# Side-chain changes in a minibinder against a Micrococcales TOBE domain-containing protein

The binder covers a surface of β-strands and adjoining loops on a TOBE domain-containing protein from Micrococcales. Valine, isoleucine and leucine side chains form a hydrophobic patch there, accompanied by many acidic residues and a few arginines. All structures and outcomes here are computed, and none rests on a binding measurement.

Target sequence: MRIEVRSVDVGPSPPVVVDSPAGRFGATWRGPAPGVGDVIDVEIDCAPCQWAEVVIGTAAGELPPGSLHGVIERVESDGVAVLRSGPAITLLEMVGPPPDGMLGARVAIPASDIRLFPSNL

Starting binder: SPEDEEYELNKEIAILYVGRMARRFEEFVDKMTGEQRAEAERLMREAAEAMKAKDYARVYELAHQFMNIINVLRQ

In silico complex, binder last:
């Protein structure tokens, strides 16, 4: 996934805010510290997400920070959801039974402990 | 074509599974027994070989087996 760095706090694994195809969110940066305005390919990782907390909708409405936006493109038998956000996908470890009609739904998924891993570092 | 799109999606997913295996290994290696570490390392090597062979179904199977080790350590 290609992201743009909007802010960087101090520290060895700095908190960042990024713009991405999945939305604008805060995360922990796992690699050499980036600069503001950098455009970098990353993999996203986070804590297991809750099906019960998924918001279905057509609008990028006001959601709590840390929501990932996209279309549920696949639900694997092991509970992994594939979230499509424009040209990119994210694997999300999902907890609980998927509600009916999730496949193909446009969603916002609250995510916690979001970490970004630069793919070329 | 639909077949090419499914192939590219399966490859894209497999790449992400391999990336997750590497991150979970780094996170949990200090909690592994010698036997768990050896098995985790074997599964990672076999997943890399399956990626080279474009055997994405095997990558999924190996990633699942790998996560069984991680889920034991998360307790």
């Amino acid at each position: 996934m290609r992201i743009e760095v909007r802010s960087v706090d101090v520290g060895p694994s700095p908190p960042v805010v990024v713009d991405s195809p999945a939305g604008r969110f805060g995360a922990t940066w796992r690699g050499p510290a980036p600069g503001v305005g950098d455009v970098i390919d990353v993999e996203i990782d986070c804590a297991p997400c809750q099906w019960a907390e998924v918001v279905i909708g057509t609008a990028a409405g006001e959601l709590p920070p840390g929501s990932l936006h996209g279309v549920i493109e696949r639900v694997e038998s092991d509970g992994v959801a594939v979230l499509r956000s424009g040209p990119a996908i994210t694997l999300l470890e999902m907890v609980g039974p998927p509600p009916d009609g999730m496949l193909g739904a446009r969603v916002a998924i609250p995510a916690s402990d979001i970490r970004l891993f630069p793919s070329n570092l | 074509s639909p077949e090419d799109e499914e192939y590219e999606l399966n490859k894209e997913i497999a790449i992400l599974y391999v990336g997750r295996m590497a991150r979970r290994f780094e996170e949990f290696v200090d909690k592994m027994t010698g036997e768990q570490r050896a098995e985790a390392e074997r599964l990672m090597r076999e997943a890399a070989e399956a990626m080279k062979a474009k055997d994405y179904a095997r990558v999924y199977e190996l990633a699942h087996q790998f996560m069984n080790i991680i889920n034991v350590l998360r307790q």

The target's hydrophobic patch consists of V80, V82, I89 and L91, and its acids include E43, D45, E76, D78 and E93. The 75-residue binder meets this surface mainly through helix 1, with help from helix 3. Each variant is made from the current lead, the best design so far, and compared with it. Mutations are always in the binder.

## E6R and Y17R

The thing to know about E6R with Y17R is that the pair strengthens the predicted interaction. On helix 1, Y17 hydrogen-bonds to target D78 and lies against V80 and L91. Arginine makes a salt bridge to D78 and keeps the V80 contact. Binder R6 sits near the like charge of target R74, so position 17 looks the likelier source of the gain, though neither mutation is tested alone. This variant becomes the current lead.

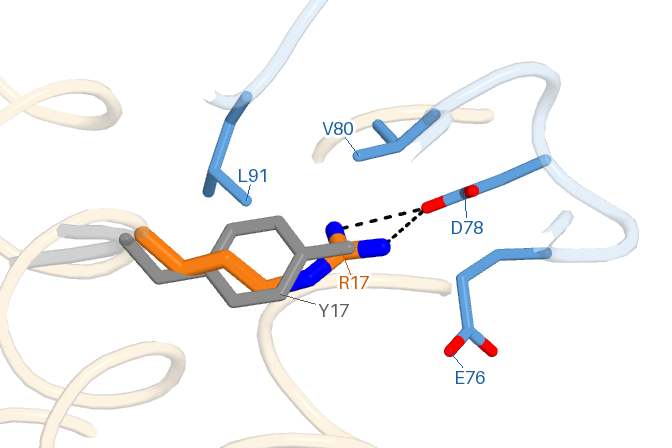
Y17R, with the old side chain in gray, the new one in orange, and target E76, D78, V80 and L91 in blue. Throughout, dashed lines are the polar contacts of just the one model drawn; the text goes by what most predictions agree on, which may be fewer bonds.

## R6E and Y60I

The computed outcome of R6E with Y60I is a more stable complex. Restoring E6 removes the like-charge pairing with target R74. On helix 3, Y60I gives up a hydrogen bond to that arginine and only grazes it and target E76, while binder R17 gains a salt bridge to E76. Charge relief and a better-seated R17 may both contribute. The current lead now carries Y17R and Y60I.

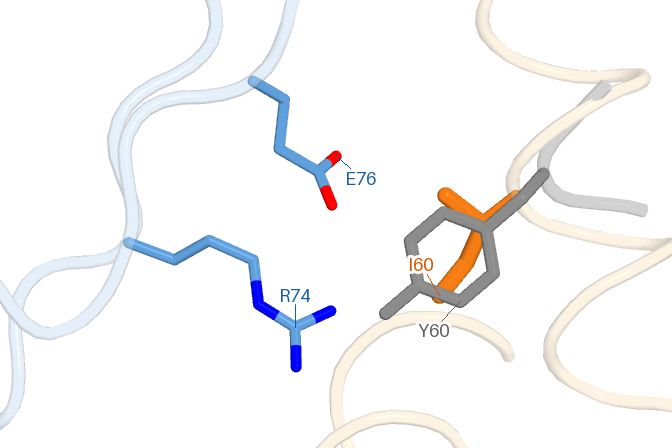
Y60I beside target R74 and E76.

## L9Y and I13F

On this prediction, L9Y with I13F would make binding weaker. Y9 leaves target R74 to hydrogen-bond with E73, and F13 adds target E76 and L91 to isoleucine's contacts with R74 and V82. However, binder N10, E12 and R17 lose their polar links to target R74, R84 and E76, respectively. The larger rings may unsettle this stretch of helix 1.

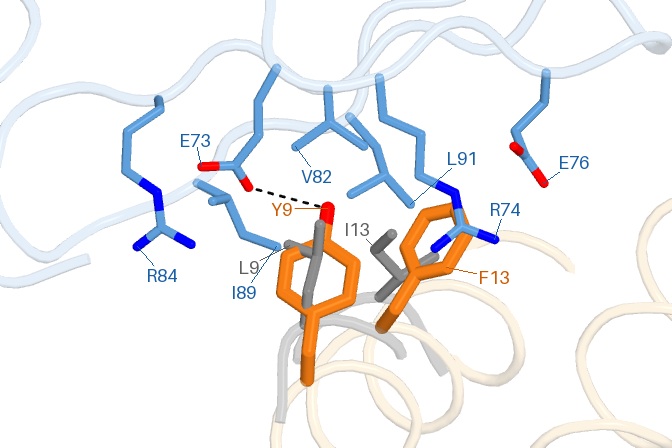
L9Y and I13F among target E73, R74, E76, V82 and L91.

## N10S and I13W

It seems from the model that the N10S, I13W variant binds far less strongly than the current lead. The shorter serine loses N10's hydrogen bond to target R74, and tryptophan meets target I89 in place of V82. Binder E12 also loses its bridge to target R84. Bulk at 13 is again a suspect, but its cost cannot be separated from that of N10S.

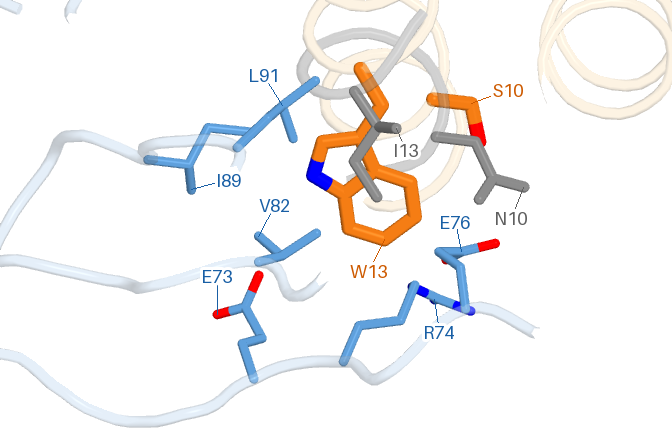
N10S and I13W near target R74, V82 and I89.

## L16Q and R20L

Set against the current lead, L16Q with R20L is predicted to match it. In helix 1, R20 bridges target E43, D45 and E93 and hydrogen-bonds to the backbone of I44 and L91, whereas leucine only brushes the surface. Q16 keeps L16's contacts with target I89 and L91 and adds a hydrogen bond to the I89 backbone, which might offset some of the loss.

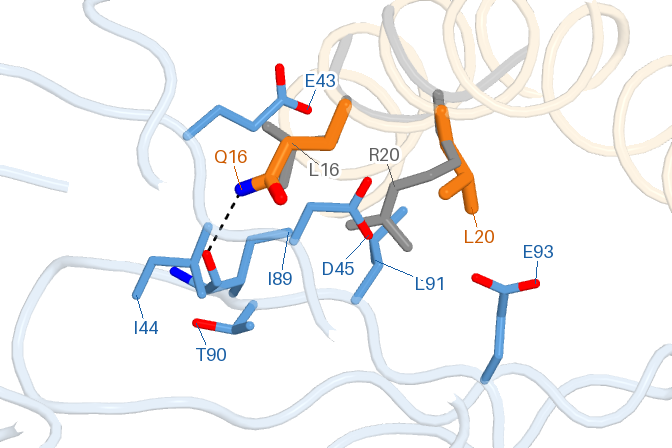
L16Q and R20L facing target E43, D45, I89, L91 and E93.

## R17Y and R20L

The point about R17Y with R20L is that the predicted interaction stays about the same. Tyrosine trades the salt bridges to target E76 and D78 for close contact with both and a hydrogen bond to D78, still covering V80 and L91. L20 again gives up arginine's polar network. The contacts do not explain why these losses cost so little, and they caution against crediting R17 alone for the earlier gain.

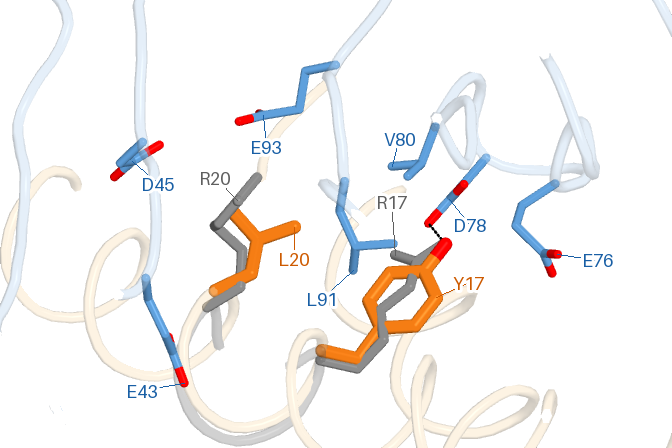
R17Y and R20L with target D45, E76, D78, V80, L91 and E93.

## R20M and H64Q

R20M with H64Q leaves the modelled complex about as stable as before. Methionine rests against target L91 and E93 without arginine's salt bridges. On helix 3, Q64 stays beside target D78 but loses histidine's hydrogen bonds to E76 and S77. A new bridge from binder E6 to target R74 may compensate in part.

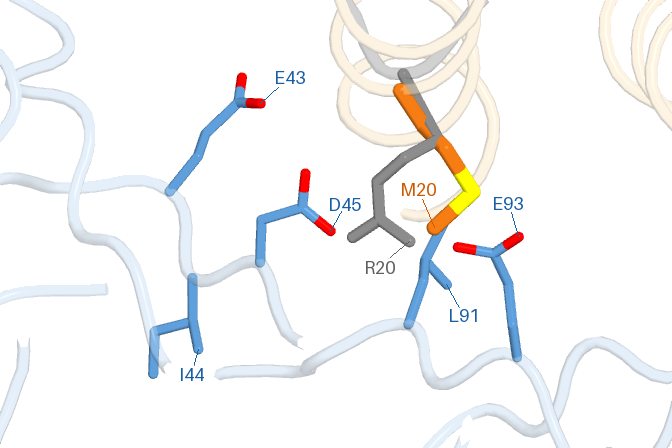
R20M beside target E43, D45, L91 and E93.

## L16R and R24K

By this prediction, L16R with R24K would make binding little different. R16 keeps leucine's contacts with target E43, I89 and L91, presumably using its long aliphatic stem, and adds a salt bridge to E43. Farther along helix 1, K24 retains the bridge to target E93, losing both the one to D45 and the unfavorable approach to R115.

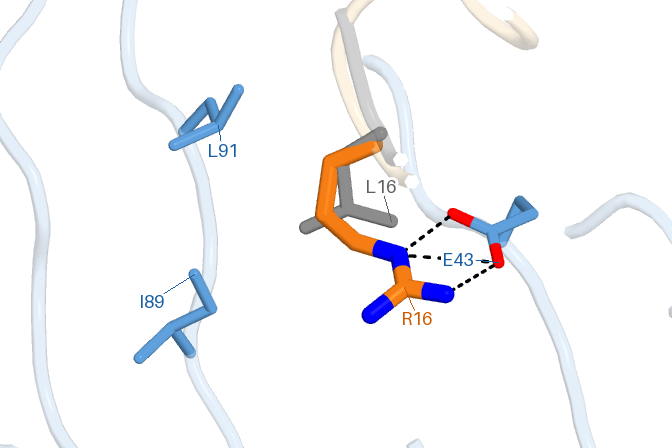
L16R against target E43, I89 and L91.

## R20H and N68R

The R20H, N68R variant appears in the model to bind about as strongly as the current lead. Histidine reduces the reach of position 20 to target E93, with which it hydrogen-bonds. On helix 3, N68 only skims target D78, and arginine finds no lasting partner there, despite the nearby negative charge.

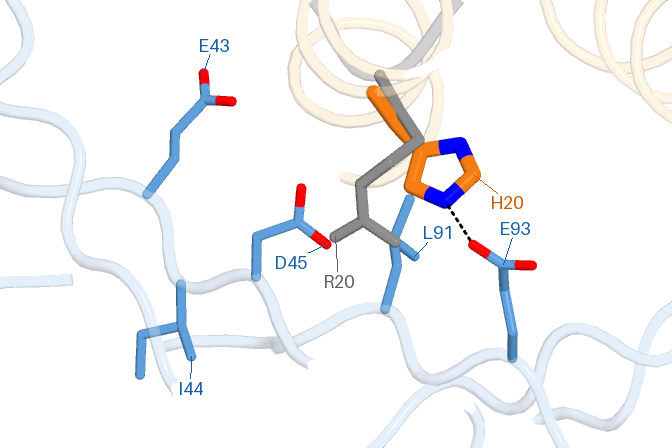
R20H near target E43, D45, L91 and E93.

## R20M and R23L

In predicted standing, R20M with R23L is level with the current lead. Both helix 1 arginines lose their salt bridges, including those to target E43 and D45. M20 still lies on target L91 and E93, and L23 on D45 and F117, suggesting that nonpolar coverage can stand in for charge pairing here.

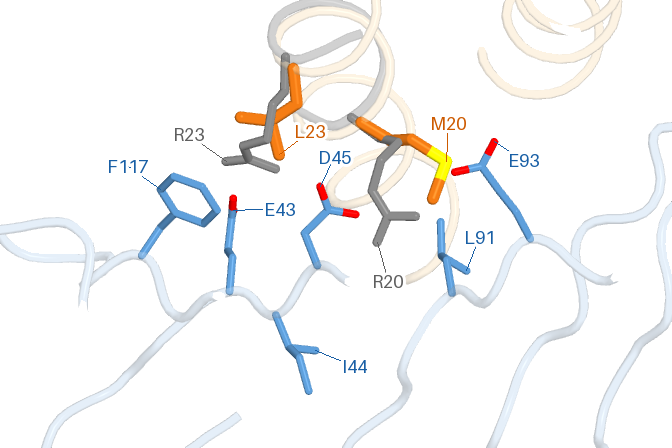
R20M and R23L over target E43, D45, L91, E93 and F117.

## E12A and R20L

What to know about E12A with R20L is that it leaves the predicted interaction essentially alone. Alanine loses E12's salt bridge to target R84 but still touches I89, and L20 makes only glancing contacts. Binder E6 and L9 pick up target R74 and I89, respectively, which may help balance the change.

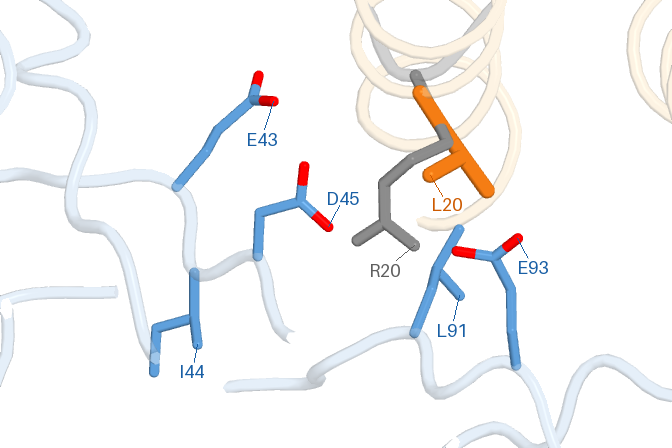
R20L beside target E43, D45, L91 and E93.

## E12D and I60L

The computed outcome of E12D with I60L is a complex of much the same stability. The shorter aspartate no longer bridges to target R84, though it remains against I89. Leucine at 60 grazes target R74 and E76 just as isoleucine does, as one would expect of so conservative a swap.

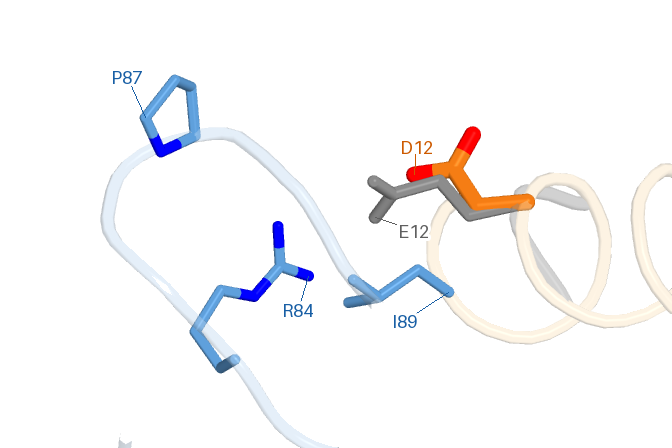
E12D near target R84, P87 and I89.

## R17P and E27I

On this prediction, R17P with E27I would make binding far weaker. Proline loses the bridges to target E76 and D78 and scarcely reaches L91. Lacking a backbone amide hydrogen, it probably also distorts helix 1. I27 loses E27's bridge to target R115, but that bridge disappears in several neutral variants too, so proline is the likelier cause.

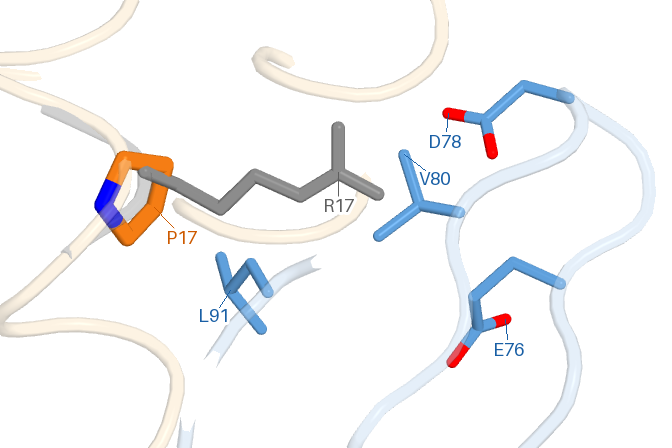
R17P facing target E76, D78, V80 and L91.

## I60R and M67K

It seems that the I60R, M67K variant, as modelled, binds less strongly than the current lead. R60 gains a salt bridge to target E76 but comes close to the positive charge of target R74. Also on helix 3, M67 lies against target D78 and E93, whereas lysine meets D78 and V80 and hydrogen-bonds to the D78 backbone. Repulsion at 60, or the cost of placing a charge beside the hydrophobic patch, could outweigh the new bonds.

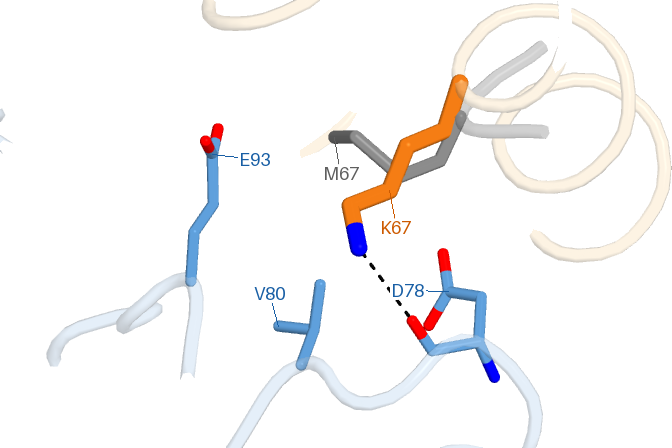
M67K with target D78, V80 and E93.

## R17K and E27T

Set against the current lead, R17K with E27T is predicted to underperform it. Lysine keeps the bridges to target E76 and D78 but loses V80, and T27 has no stable contact. Binder H64 also loses its hydrogen bond to target E76, and binder M67 its contact with D78. Charge alone may not suffice at 17, although E27T could share the blame.

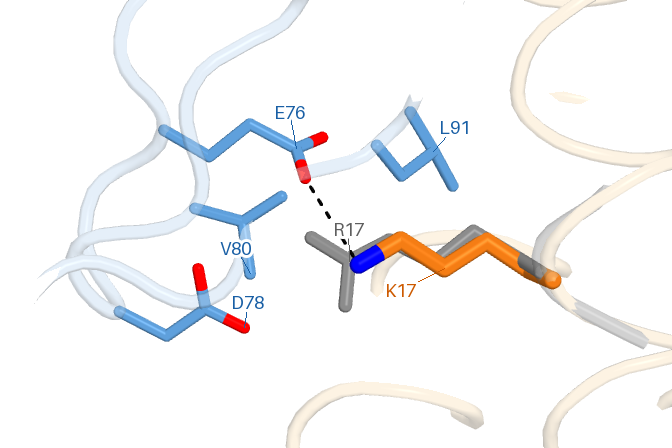
R17K beside target E76, D78, V80 and L91.

## E12Q and R17Y

The thing to know about E12Q with R17Y is that the predicted interaction hardly changes. Q12 replaces the salt bridge with hydrogen bonds to target R84 and the P87 backbone. Y17 lacks arginine's bridges but hydrogen-bonds to target D78 and covers V80 and L91. That shared coverage may be why tyrosine is tolerated.

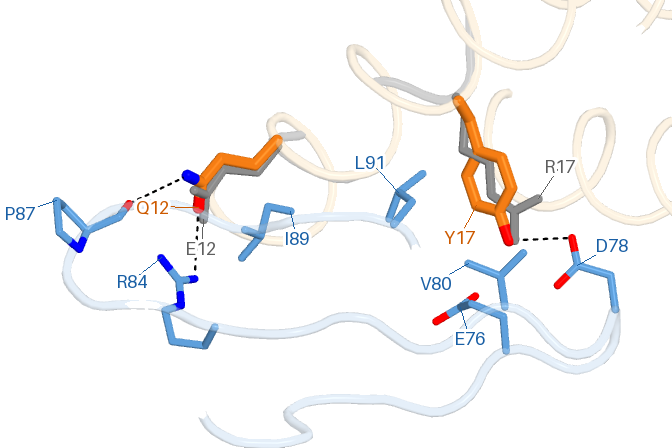
E12Q and R17Y among target D78, V80, R84, P87 and L91.

## R20K and R23W

R20K with R23W leaves the computed stability of the complex about unchanged. Lysine keeps part of arginine's network, bridging target E93 and hydrogen-bonding to the L91 backbone. Tryptophan gives up R23's salt bridges and spreads across target E43, I44, D45 and F117, so this part of the site appears to have room for a large ring.

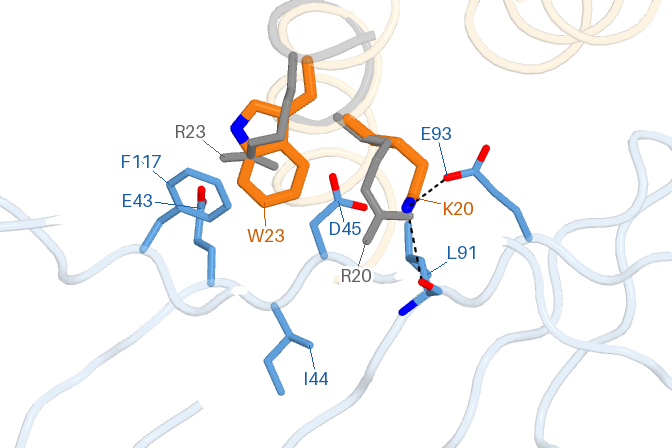
R20K and R23W over target E43, I44, D45, L91, E93 and F117.

## I60H and A63Y

By this prediction, I60H with A63Y would weaken binding. H60 loses isoleucine's light touch on target R74 and E76, while Y63, like alanine, hardly reaches target D78. These helix 3 contacts explain little. The effect may be indirect, since binder R17 comes away from target V80 and L91.

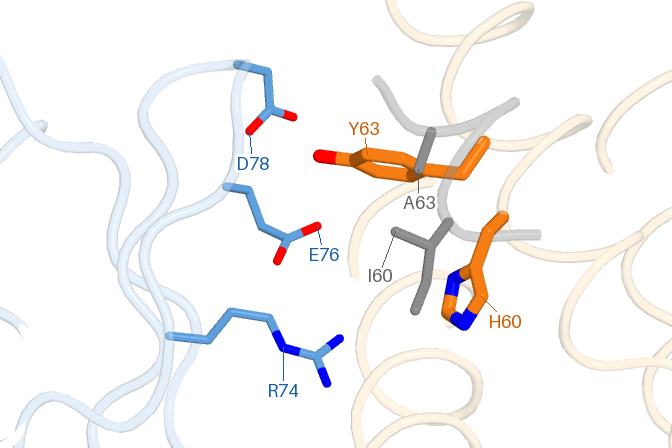
I60H and A63Y near target R74, E76 and D78.

## R24H and H64R

The R24H, H64R variant is expected to bind about as strongly as the current lead. H24 replaces the bridges to target D45 and E93 with a hydrogen bond to E93 and avoids the like charge of target R115. R64 exchanges hydrogen bonds to target E76 and S77 for a salt bridge to E76. These trades plausibly even out.

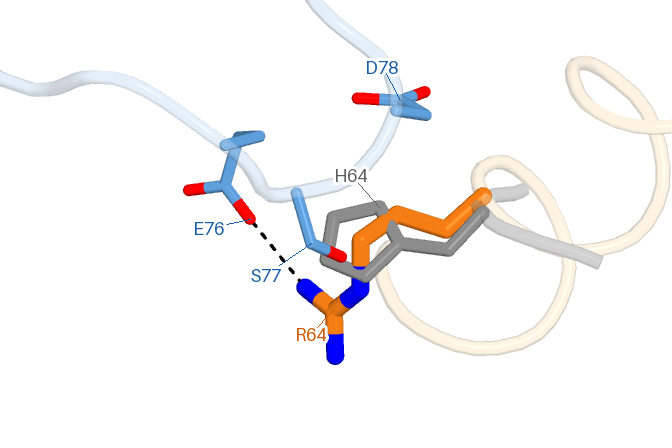
H64R beside target E76, S77 and D78.

## The design with Y17R and Y60I

The best design overall is the second variant, which differs from the start by Y17R and Y60I. Its predicted binding is far better than that of the start, and its interface is modelled with confidence.

Final binder: SPEDEEYELNKEIAILRVGRMARRFEEFVDKMTGEQRAEAERLMREAAEAMKAKDYARVIELAHQFMNIINVLRQ

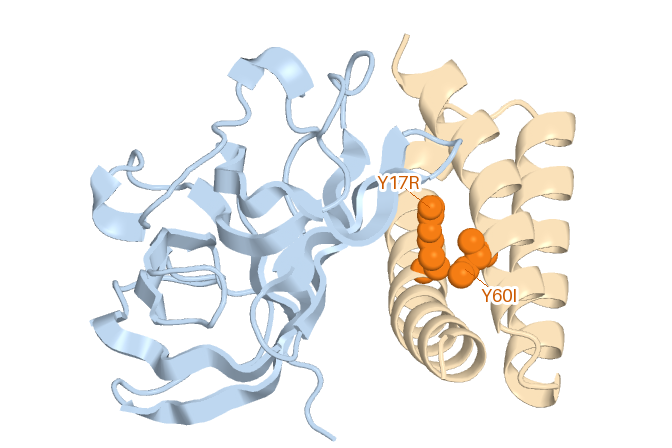
The whole final complex, with the target in pale blue, the binder in pale orange, and the Y17R and Y60I side chains as orange spheres.

## What this target wants from a binder

The predictions favor a helix laid across the hydrophobic patch, with polar side chains reaching the surrounding charges. Because the mutations come in pairs, preferences at single positions are inferences. The most sensitive region appears to involve binder N10, which hydrogen-bonds to target R74, a compact I13 on target V82, and position 17. That position favors a side chain that both engages target D78 and covers V80. Arginine does so in the best design, and tyrosine holds level in the pairings tried.

On helix 3, the predictions favor an aliphatic isoleucine or leucine at 60, with A63 and M67 retained. Binder position 16 accepts leucine, glutamine or arginine, all of which cover target I89 and L91. Binder positions 12, 20, 23, 24 and 64 are permissive, and R20, for all its salt bridges, is replaced repeatedly without a clear predicted cost.

The predictions disfavor aromatic bulk at 13 alongside changes at 9 or 10, and proline or lysine at 17 alongside loss of E27. They also argue against arginine at 60 paired with lysine at 67, and histidine at 60 paired with tyrosine at 63.